Interviewer: The target is U6 snRNA-associated Sm-like protein LSm5, from Sar.

Target sequence: MTTILPLGLLDKAISSRVWILMKDDREFEGTLRGFDDFFNMVLENVIELDGGKKNKLESILLNGTQICLIVPGGEIS

Starting nanobody: QVQLVESGGGLVQAGGSLRLSCAASGFTSRILVVHWYRQAPGKEREWVAAIIIVTGNTHYADSVKGRFTISRDNAKNTVYLQMNSLKPEDTAVYYCNVKAVDSRGRGRNYWGQGTQVTVSA

Designer: Every structure and effect on binding here is a model's prediction, presumably a reasonable guess but never a measurement.

Interviewer: Numbering straight along the nanobody, is Leu32Asn + His35Thr beneficial, detrimental or neutral?

Designer: Strongly detrimental, by prediction, so the starting design remains our reference. In its CDR1, Leu32 rests on target Trp19 and Leu69, while His35 hydrogen-bonds to target Glu27 and touches Leu49. The mutant has no reliable pose. Polar asparagine may suit that greasy patch poorly, and threonine may be too short.

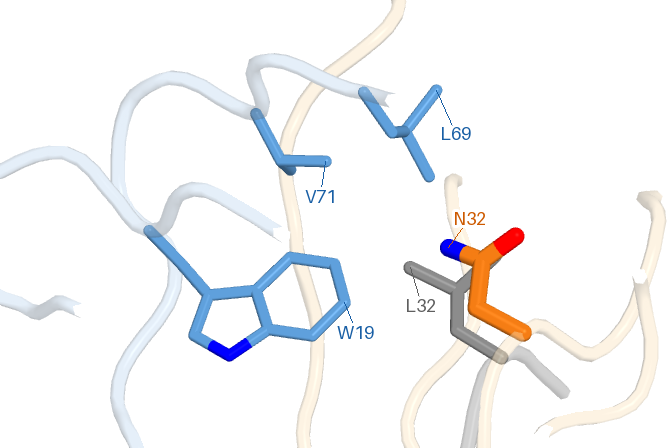
Leu32Asn near target Trp19, Leu69 and Val71, with the old side chain gray, the new one orange and target residues blue. Each close-up shows one of several predicted models, with close polar atoms joined by dashes; some don't hold up in repeat predictions, and the text doesn't count them.

Interviewer: Would Val33Ile + Lys99Arg lose grip on the target?

Designer: Yes, its predicted grip loosens. Val33 lies against target Trp19 and Glu27; Lys99, in CDR3, meets Trp19 and the target's Glu75 backbone. Both mutations are conservative, and without a dependable pose the loss is unexplained.

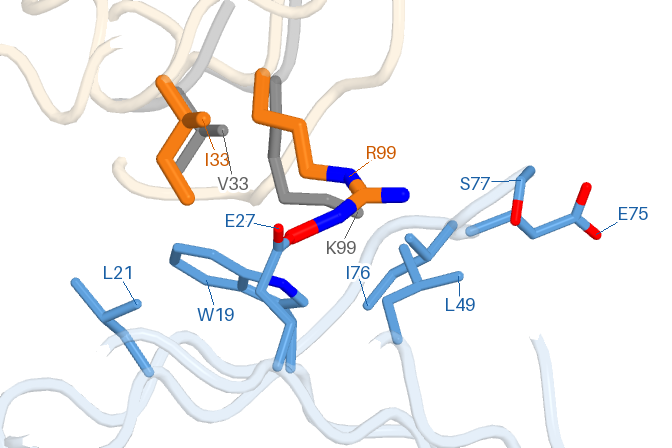
Lys99Arg and Val33Ile beside target Trp19, Glu27 and Glu75.

Interviewer: Suppose someone swaps in Leu32Phe + Asn57Tyr + Gly107Asp + Asn109Leu. An upgrade?

Designer: No, a large predicted downgrade, with uncertain placement. Asn57 in CDR2 hydrogen-bonds to target Asp25, Gly107 pairs backbones with target Pro72, and Asn109 bonds to target Ser77. Leucine's side chain cannot make that last bond and the new rings need room, but no single culprit emerges.

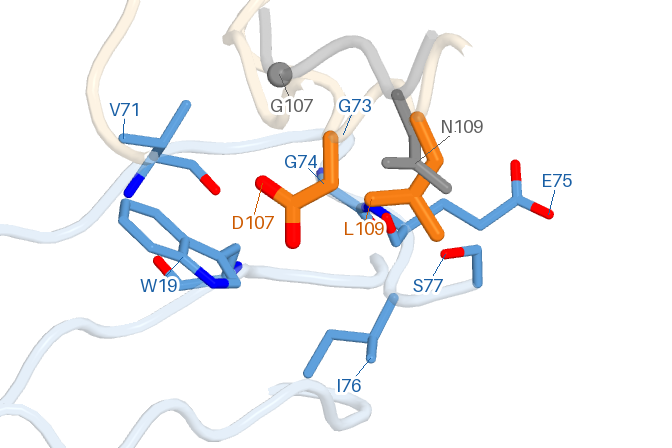
Gly107Asp and Asn109Leu, overlaid on the reference pose, near target Trp19, Val71 and Ser77.

Interviewer: How would you label Leu32Met + Gly105Asp?

Designer: Detrimental, the model says, and it cannot settle on a pose. Methionine may fit target Trp19 and Leu69 less snugly than branched leucine. Gly105 only grazes target Val71 and Pro72, though replacing it could restrict CDR3's shape.

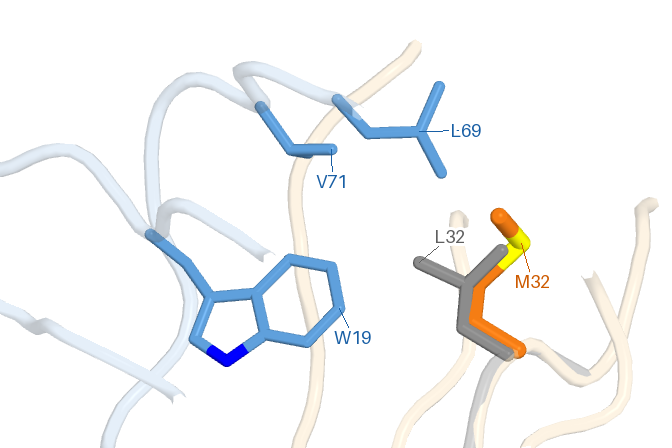
Leu32Met beside target Trp19, Leu69 and Val71.

Interviewer: Does the hold weaken with Leu32Phe + Ile52Leu + Lys99Arg + Gly107Ala?

Designer: Yes, it is predicted to weaken sharply. Ile52 normally sits against target Leu21 and Asp25, and the new contacts cannot be read reliably. Every mutant replacing Leu32 has lost ground, hinting at a close fit there, though other mutations always came along.

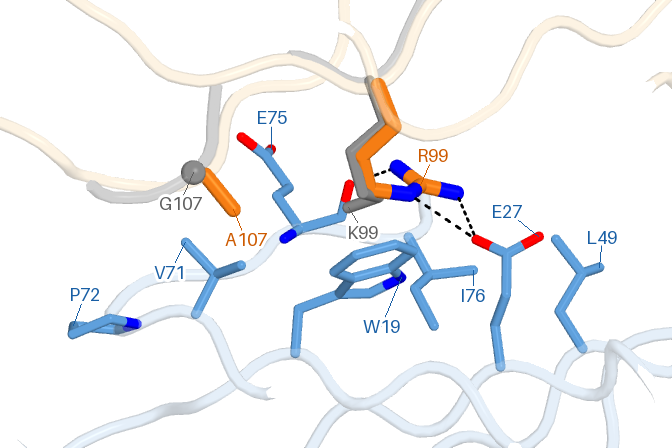
Lys99Arg and Gly107Ala near target Trp19, Glu27 and Pro72.

Interviewer: Would His35Leu + Asn109Thr be an upgrade?

Designer: No, a steep computed downgrade, without a trustworthy pose. Leucine cannot supply His35's hydrogen bond to target Glu27, and threonine may not reach target Ser77 as Asn109 does.

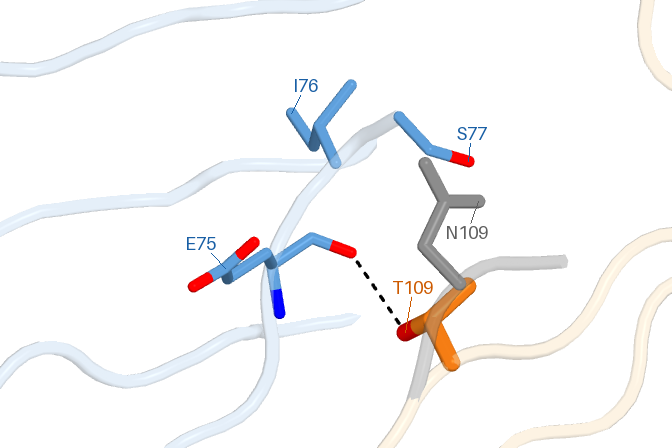
Asn109Thr beside target Glu75, Ile76 and Ser77.

Interviewer: Which label fits Val54Tyr + His59Arg?

Designer: Detrimental, as modelled. Position 54 moves from target Leu21 to Cys68, and position 59 trades its hydrogen bond with target Asp25 for a salt bridge with Asp50. Binder Thr55 also loses its bond to Asp25. The new contacts apparently cannot make up for disturbing CDR2's hold on that aspartate.

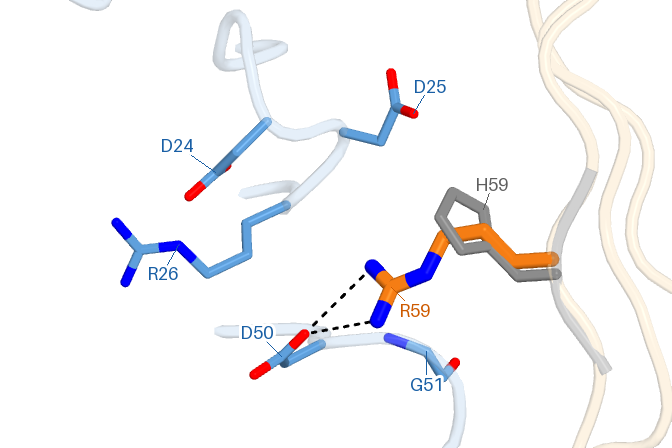
His59Arg near target Asp25 and Asp50.

Interviewer: Would Asn57Ser + Arg106Asp loosen the grip?

Designer: Yes, greatly, in a prediction that leaves the pose unresolved. Serine may fall short of target Asp25, which Asn57 reaches. Arg106 merely brushes target Val71 and Pro72, but a negative charge there could be unwelcome near this acidic surface.

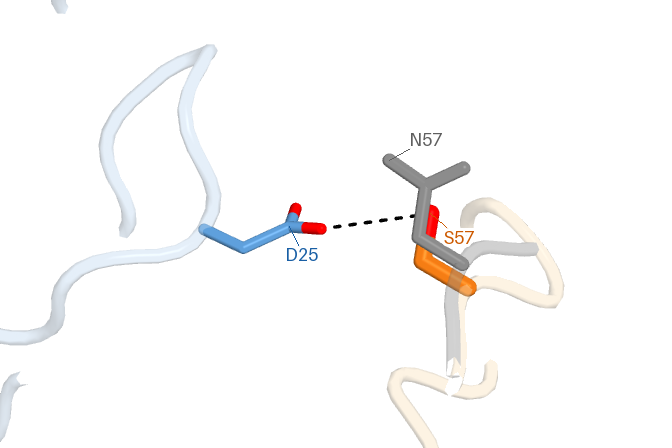
Asn57Ser beside target Asp25.

Interviewer: Is Ile52Leu + Val101Met + Gly107Leu + Asn109Lys an upgrade?

Designer: No, more of a predicted wash, so the reference stands. Leu107 adds packing on target Trp19 and Val71, Met101 stays on Val71, and Lys109 exchanges target Ser77 for a salt bridge with Glu29. However, position 52 leaves target Leu21, and binder Leu32 leaves Leu69. Gains and losses may cancel.

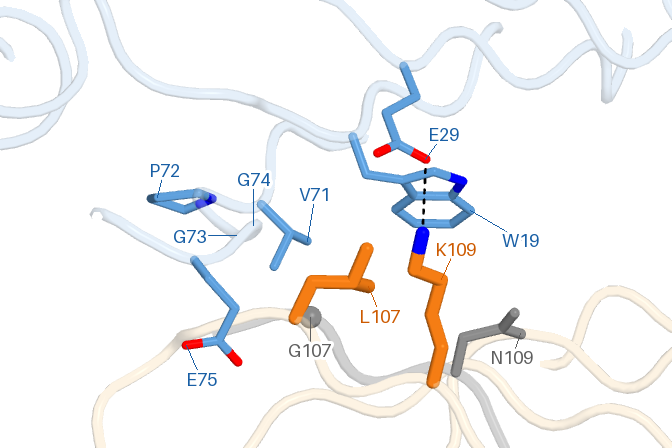
Gly107Leu and Asn109Lys near target Trp19, Val71 and Glu29.

Interviewer: What label goes on His35Met + Lys99Met + Gly107Thr + Asn109Thr?

Designer: Heavily detrimental, by computation, with no convincing placement. The methionines remove His35's hydrogen-bond donor and Lys99's positive charge, plausibly leaving target Glu27 and the Glu75 backbone short of partners.

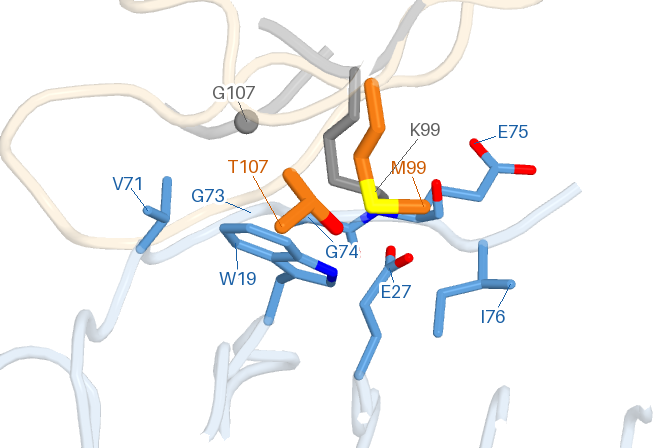
Lys99Met and Gly107Thr, superimposed on the reference pose, near target Trp19, Glu27 and Glu75.

Interviewer: Would Ile52Glu + Val54Thr + Gly107Leu + Asn109Ser lose grip?

Designer: Yes, the expected grip is far looser, and the pose is doubtful. Ile52 and Val54 cover target Leu21. Both turn polar, and glutamate brings a negative charge beside target Asp25, so repulsion and poorer packing are likely suspects.

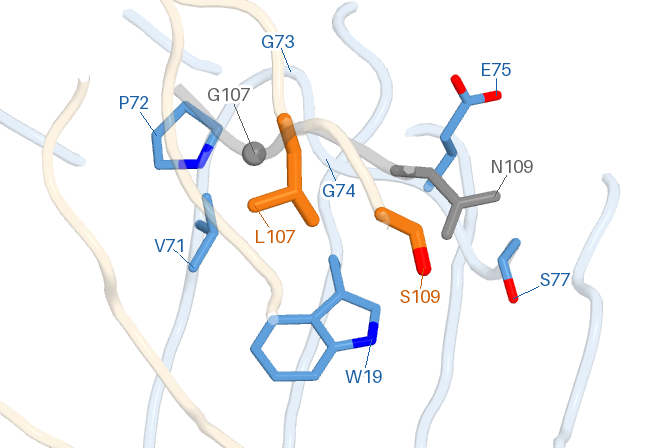
Gly107Leu and Asn109Ser near target Trp19, Val71 and Ser77.

Interviewer: Suppose we take Asn57Arg + Gly107Leu. An upgrade?

Designer: Yes, a predicted upgrade, and it becomes the reference. Arg57 turns the hydrogen bond with target Asp25 into a salt bridge and also reaches the target's Lys23 backbone. Leu107 keeps glycine's backbone bond to target Pro72 while covering Trp19 and Val71. Binder Lys99 switches from the Glu75 backbone to a salt bridge with Glu27. Both mutations suit their surroundings, but their contributions cannot be separated.

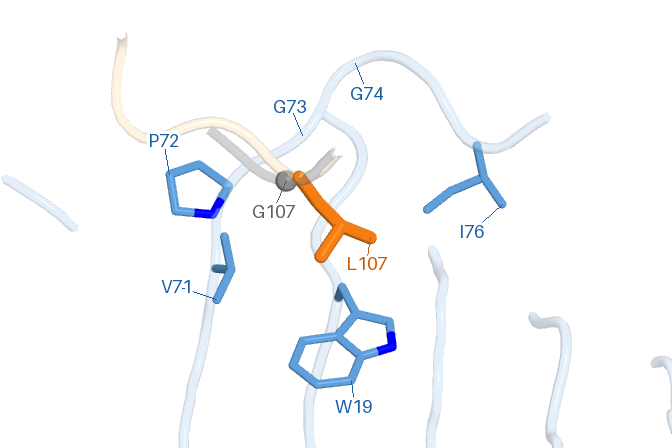
Gly107Leu beside target Trp19, Val71 and Pro72.

Interviewer: Beneficial, detrimental or neutral for Val54Arg + Arg57Asn + Lys99Asn + Val101Leu?

Designer: Very detrimental in the model, which finds no firm pose. Asparagines cannot maintain the salt bridges to target Asp25 and Glu27, and Arg54 puts a charge where valine met target Leu21. Either could matter; Val101 only skims target Val71.

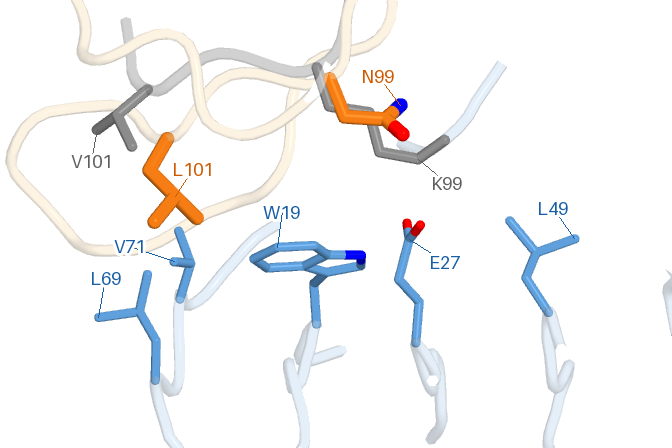
Lys99Asn and Val101Leu, laid over the reference pose, near target Trp19, Glu27 and Val71.

Interviewer: Would Thr58Ile + Arg106Leu slacken the hold?

Designer: No, the predicted hold tightens, and both mutations enter the reference. Arg106 hardly meets the target, whereas Leu106 settles against its Pro72, a sensible nonpolar match. Position 58 has no consistent contact before or after, so leucine is the easier explanation, though an indirect effect of isoleucine remains possible.

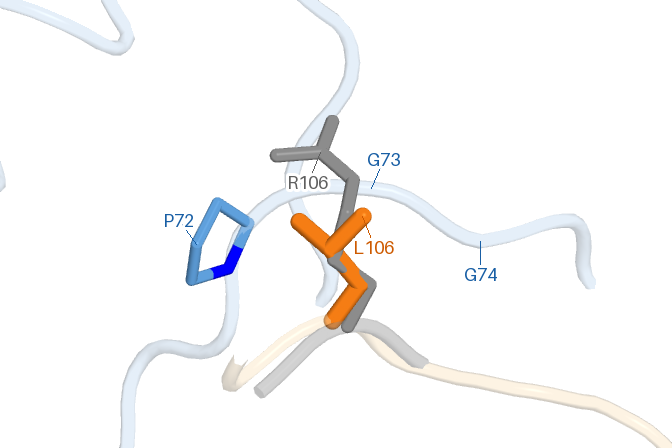
Arg106Leu beside target Pro72, Gly73 and Gly74.

Interviewer: Is Arg57Asn + Arg104Leu + Leu106Arg + Leu107Gly a step up?

Designer: No, a predicted step down. Position 57 retreats to a hydrogen bond with target Asp25, and positions 106 and 107 give up their packing on target Pro72, Trp19 and Val71. Position 104 stays clear of the target. Gly107 still makes backbone bonds, suggesting that the reverted side chains collectively add something.

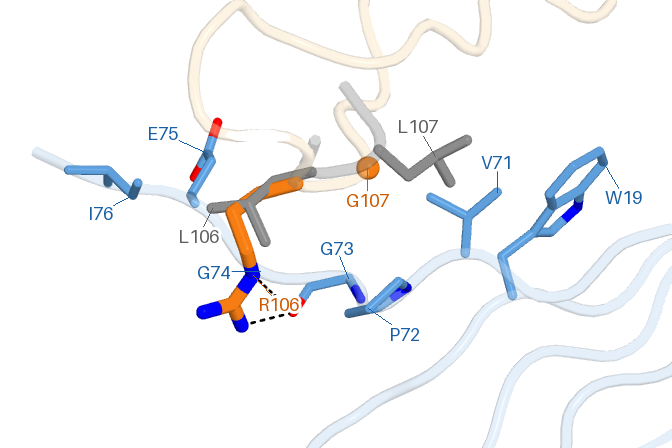
Leu107Gly and Leu106Arg near target Trp19, Val71 and Pro72.

Interviewer: How do you label Arg30Gly + Val33Leu + Gly56Asp + Lys99Arg?

Designer: Beneficial, by prediction, making this the reference. Val33 now touches only target Trp19, while the longer Leu33 also reaches Glu27. Arg99 retains lysine's salt bridge to Glu27 and contacts with target Trp19 and Ile76, and adds packing against Glu27. Positions 30 and 56 make no lasting contact. Lys99Arg also appeared in losing mutants, so its value may depend on its neighbors.

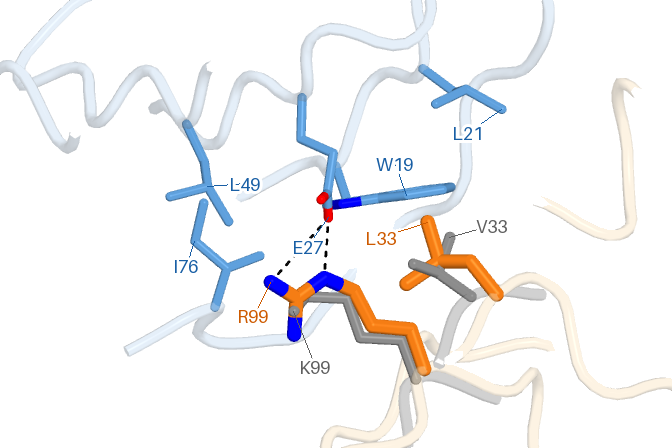
Lys99Arg and Val33Leu near target Trp19, Glu27 and Ile76.

Interviewer: Would Thr55Ser + Asn109His lose grip?

Designer: Yes, a great deal of its modelled grip. Ser55 keeps the hydrogen bond to target Asp25 but loses threonine's packing. Asn109 bonds to the target's Glu75 backbone in this reference; histidine keeps that, adds a bond to the Ile76 backbone and leans on both. Yet binder Ile52 and Val54 leave target Leu21, and Arg99 leaves Ile76. The added contacts may come at the expense of overall seating.

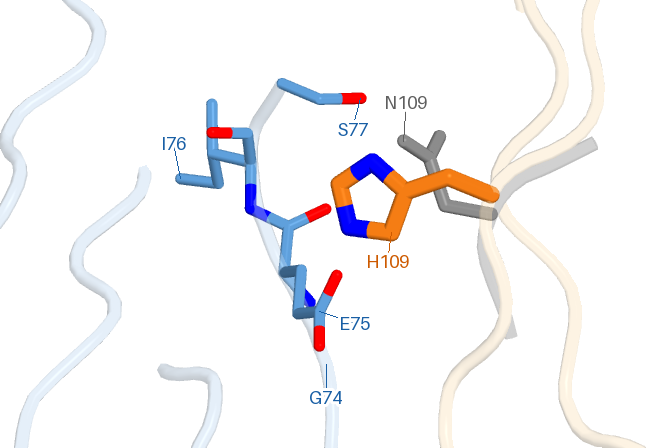
Asn109His beside target Glu75, Ile76 and Ser77.

Interviewer: Would swapping in Arg99Trp + Leu106Gly be an upgrade?

Designer: No, a major predicted downgrade, with no credible pose. Tryptophan is bulky and cannot form the salt bridge to target Glu27, while glycine has no side chain to lay against target Pro72.

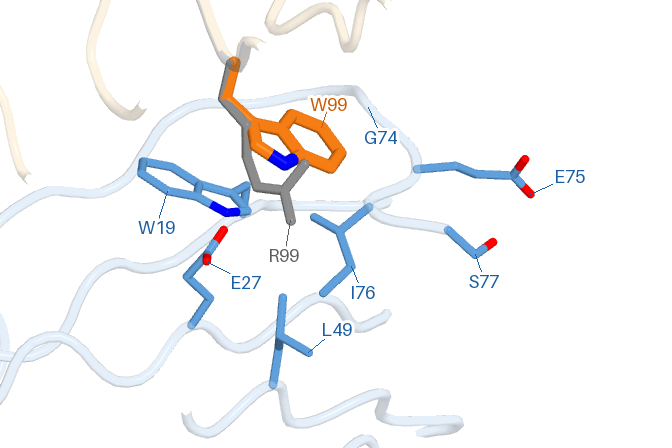
Arg99Trp, placed on the reference pose, near target Trp19, Glu27 and Ile76.

Interviewer: And the label for Leu106Ile + Asn109Asp?

Designer: Detrimental, according to the prediction. Ile106 still contacts target Pro72. Asp109 leaves the target's Glu75 backbone for hydrogen bonds with Ser77, and binder Val101 slips off target Val71. An acid near Glu75 may shift CDR3 unfavorably, although the isoleucine could contribute too.

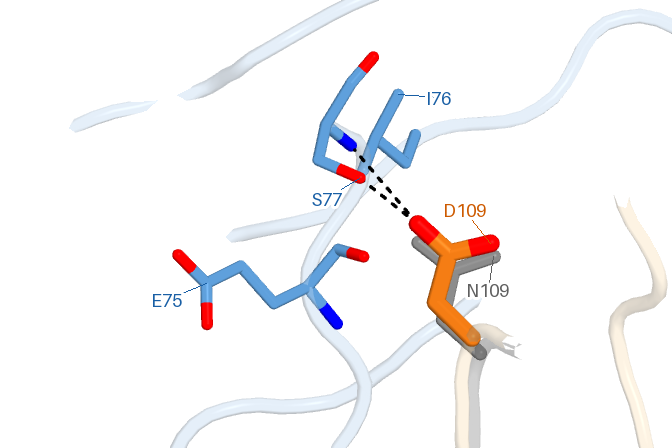
Asn109Asp beside target Glu75, Ile76 and Ser77.

Interviewer: Which design comes out best overall?

Designer: The one carrying Arg30Gly + Val33Leu + Gly56Asp + Asn57Arg + Thr58Ile + Lys99Arg + Arg106Leu + Gly107Leu. It is predicted to bind far better than the start, with moderate confidence in its interface.

Final sequence: QVQLVESGGGLVQAGGSLRLSCAASGFTSGILLVHWYRQAPGKEREWVAAIIIVTDRIHYADSVKGRFTISRDNAKNTVYLQMNSLKPEDTAVYYCNVRAVDSRGLLRNYWGQGTQVTVSA

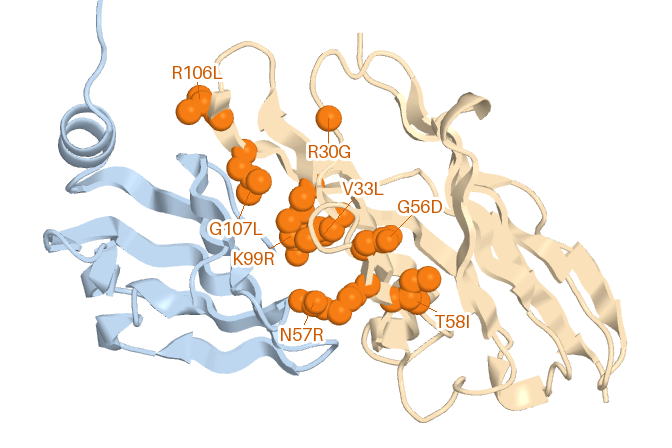
The final complex, with the target pale blue, the binder pale orange and side chains that differ from the start as orange spheres.

Interviewer: What does this target want from a binder?

Designer: The predictions favor positive charges and hydrogen-bond donors facing its acids, with aliphatic side chains over its nonpolar patches. Target Asp25 takes binder Arg57, supported by Thr55 and His59, while target Glu27 takes Arg99 and His35. Binder Leu32, Leu33 and Leu107 cover target Trp19; Ile52 and Val54 cover Leu21; and Val101, Leu106 and Leu107 line Val71 and Pro72. Binder Asn109 meets the backbone of the target's tail, and no mutant replacing it came out ahead.

They disfavor replacing Leu32 or His35, removing the charge at 99, putting polar groups against target Leu21, and adding acids to CDR3. They also warn against gaining a contact while unseating CDR2 from target Leu21 or Asp25. Since mutations always came in groups, each of these preferences is an inference.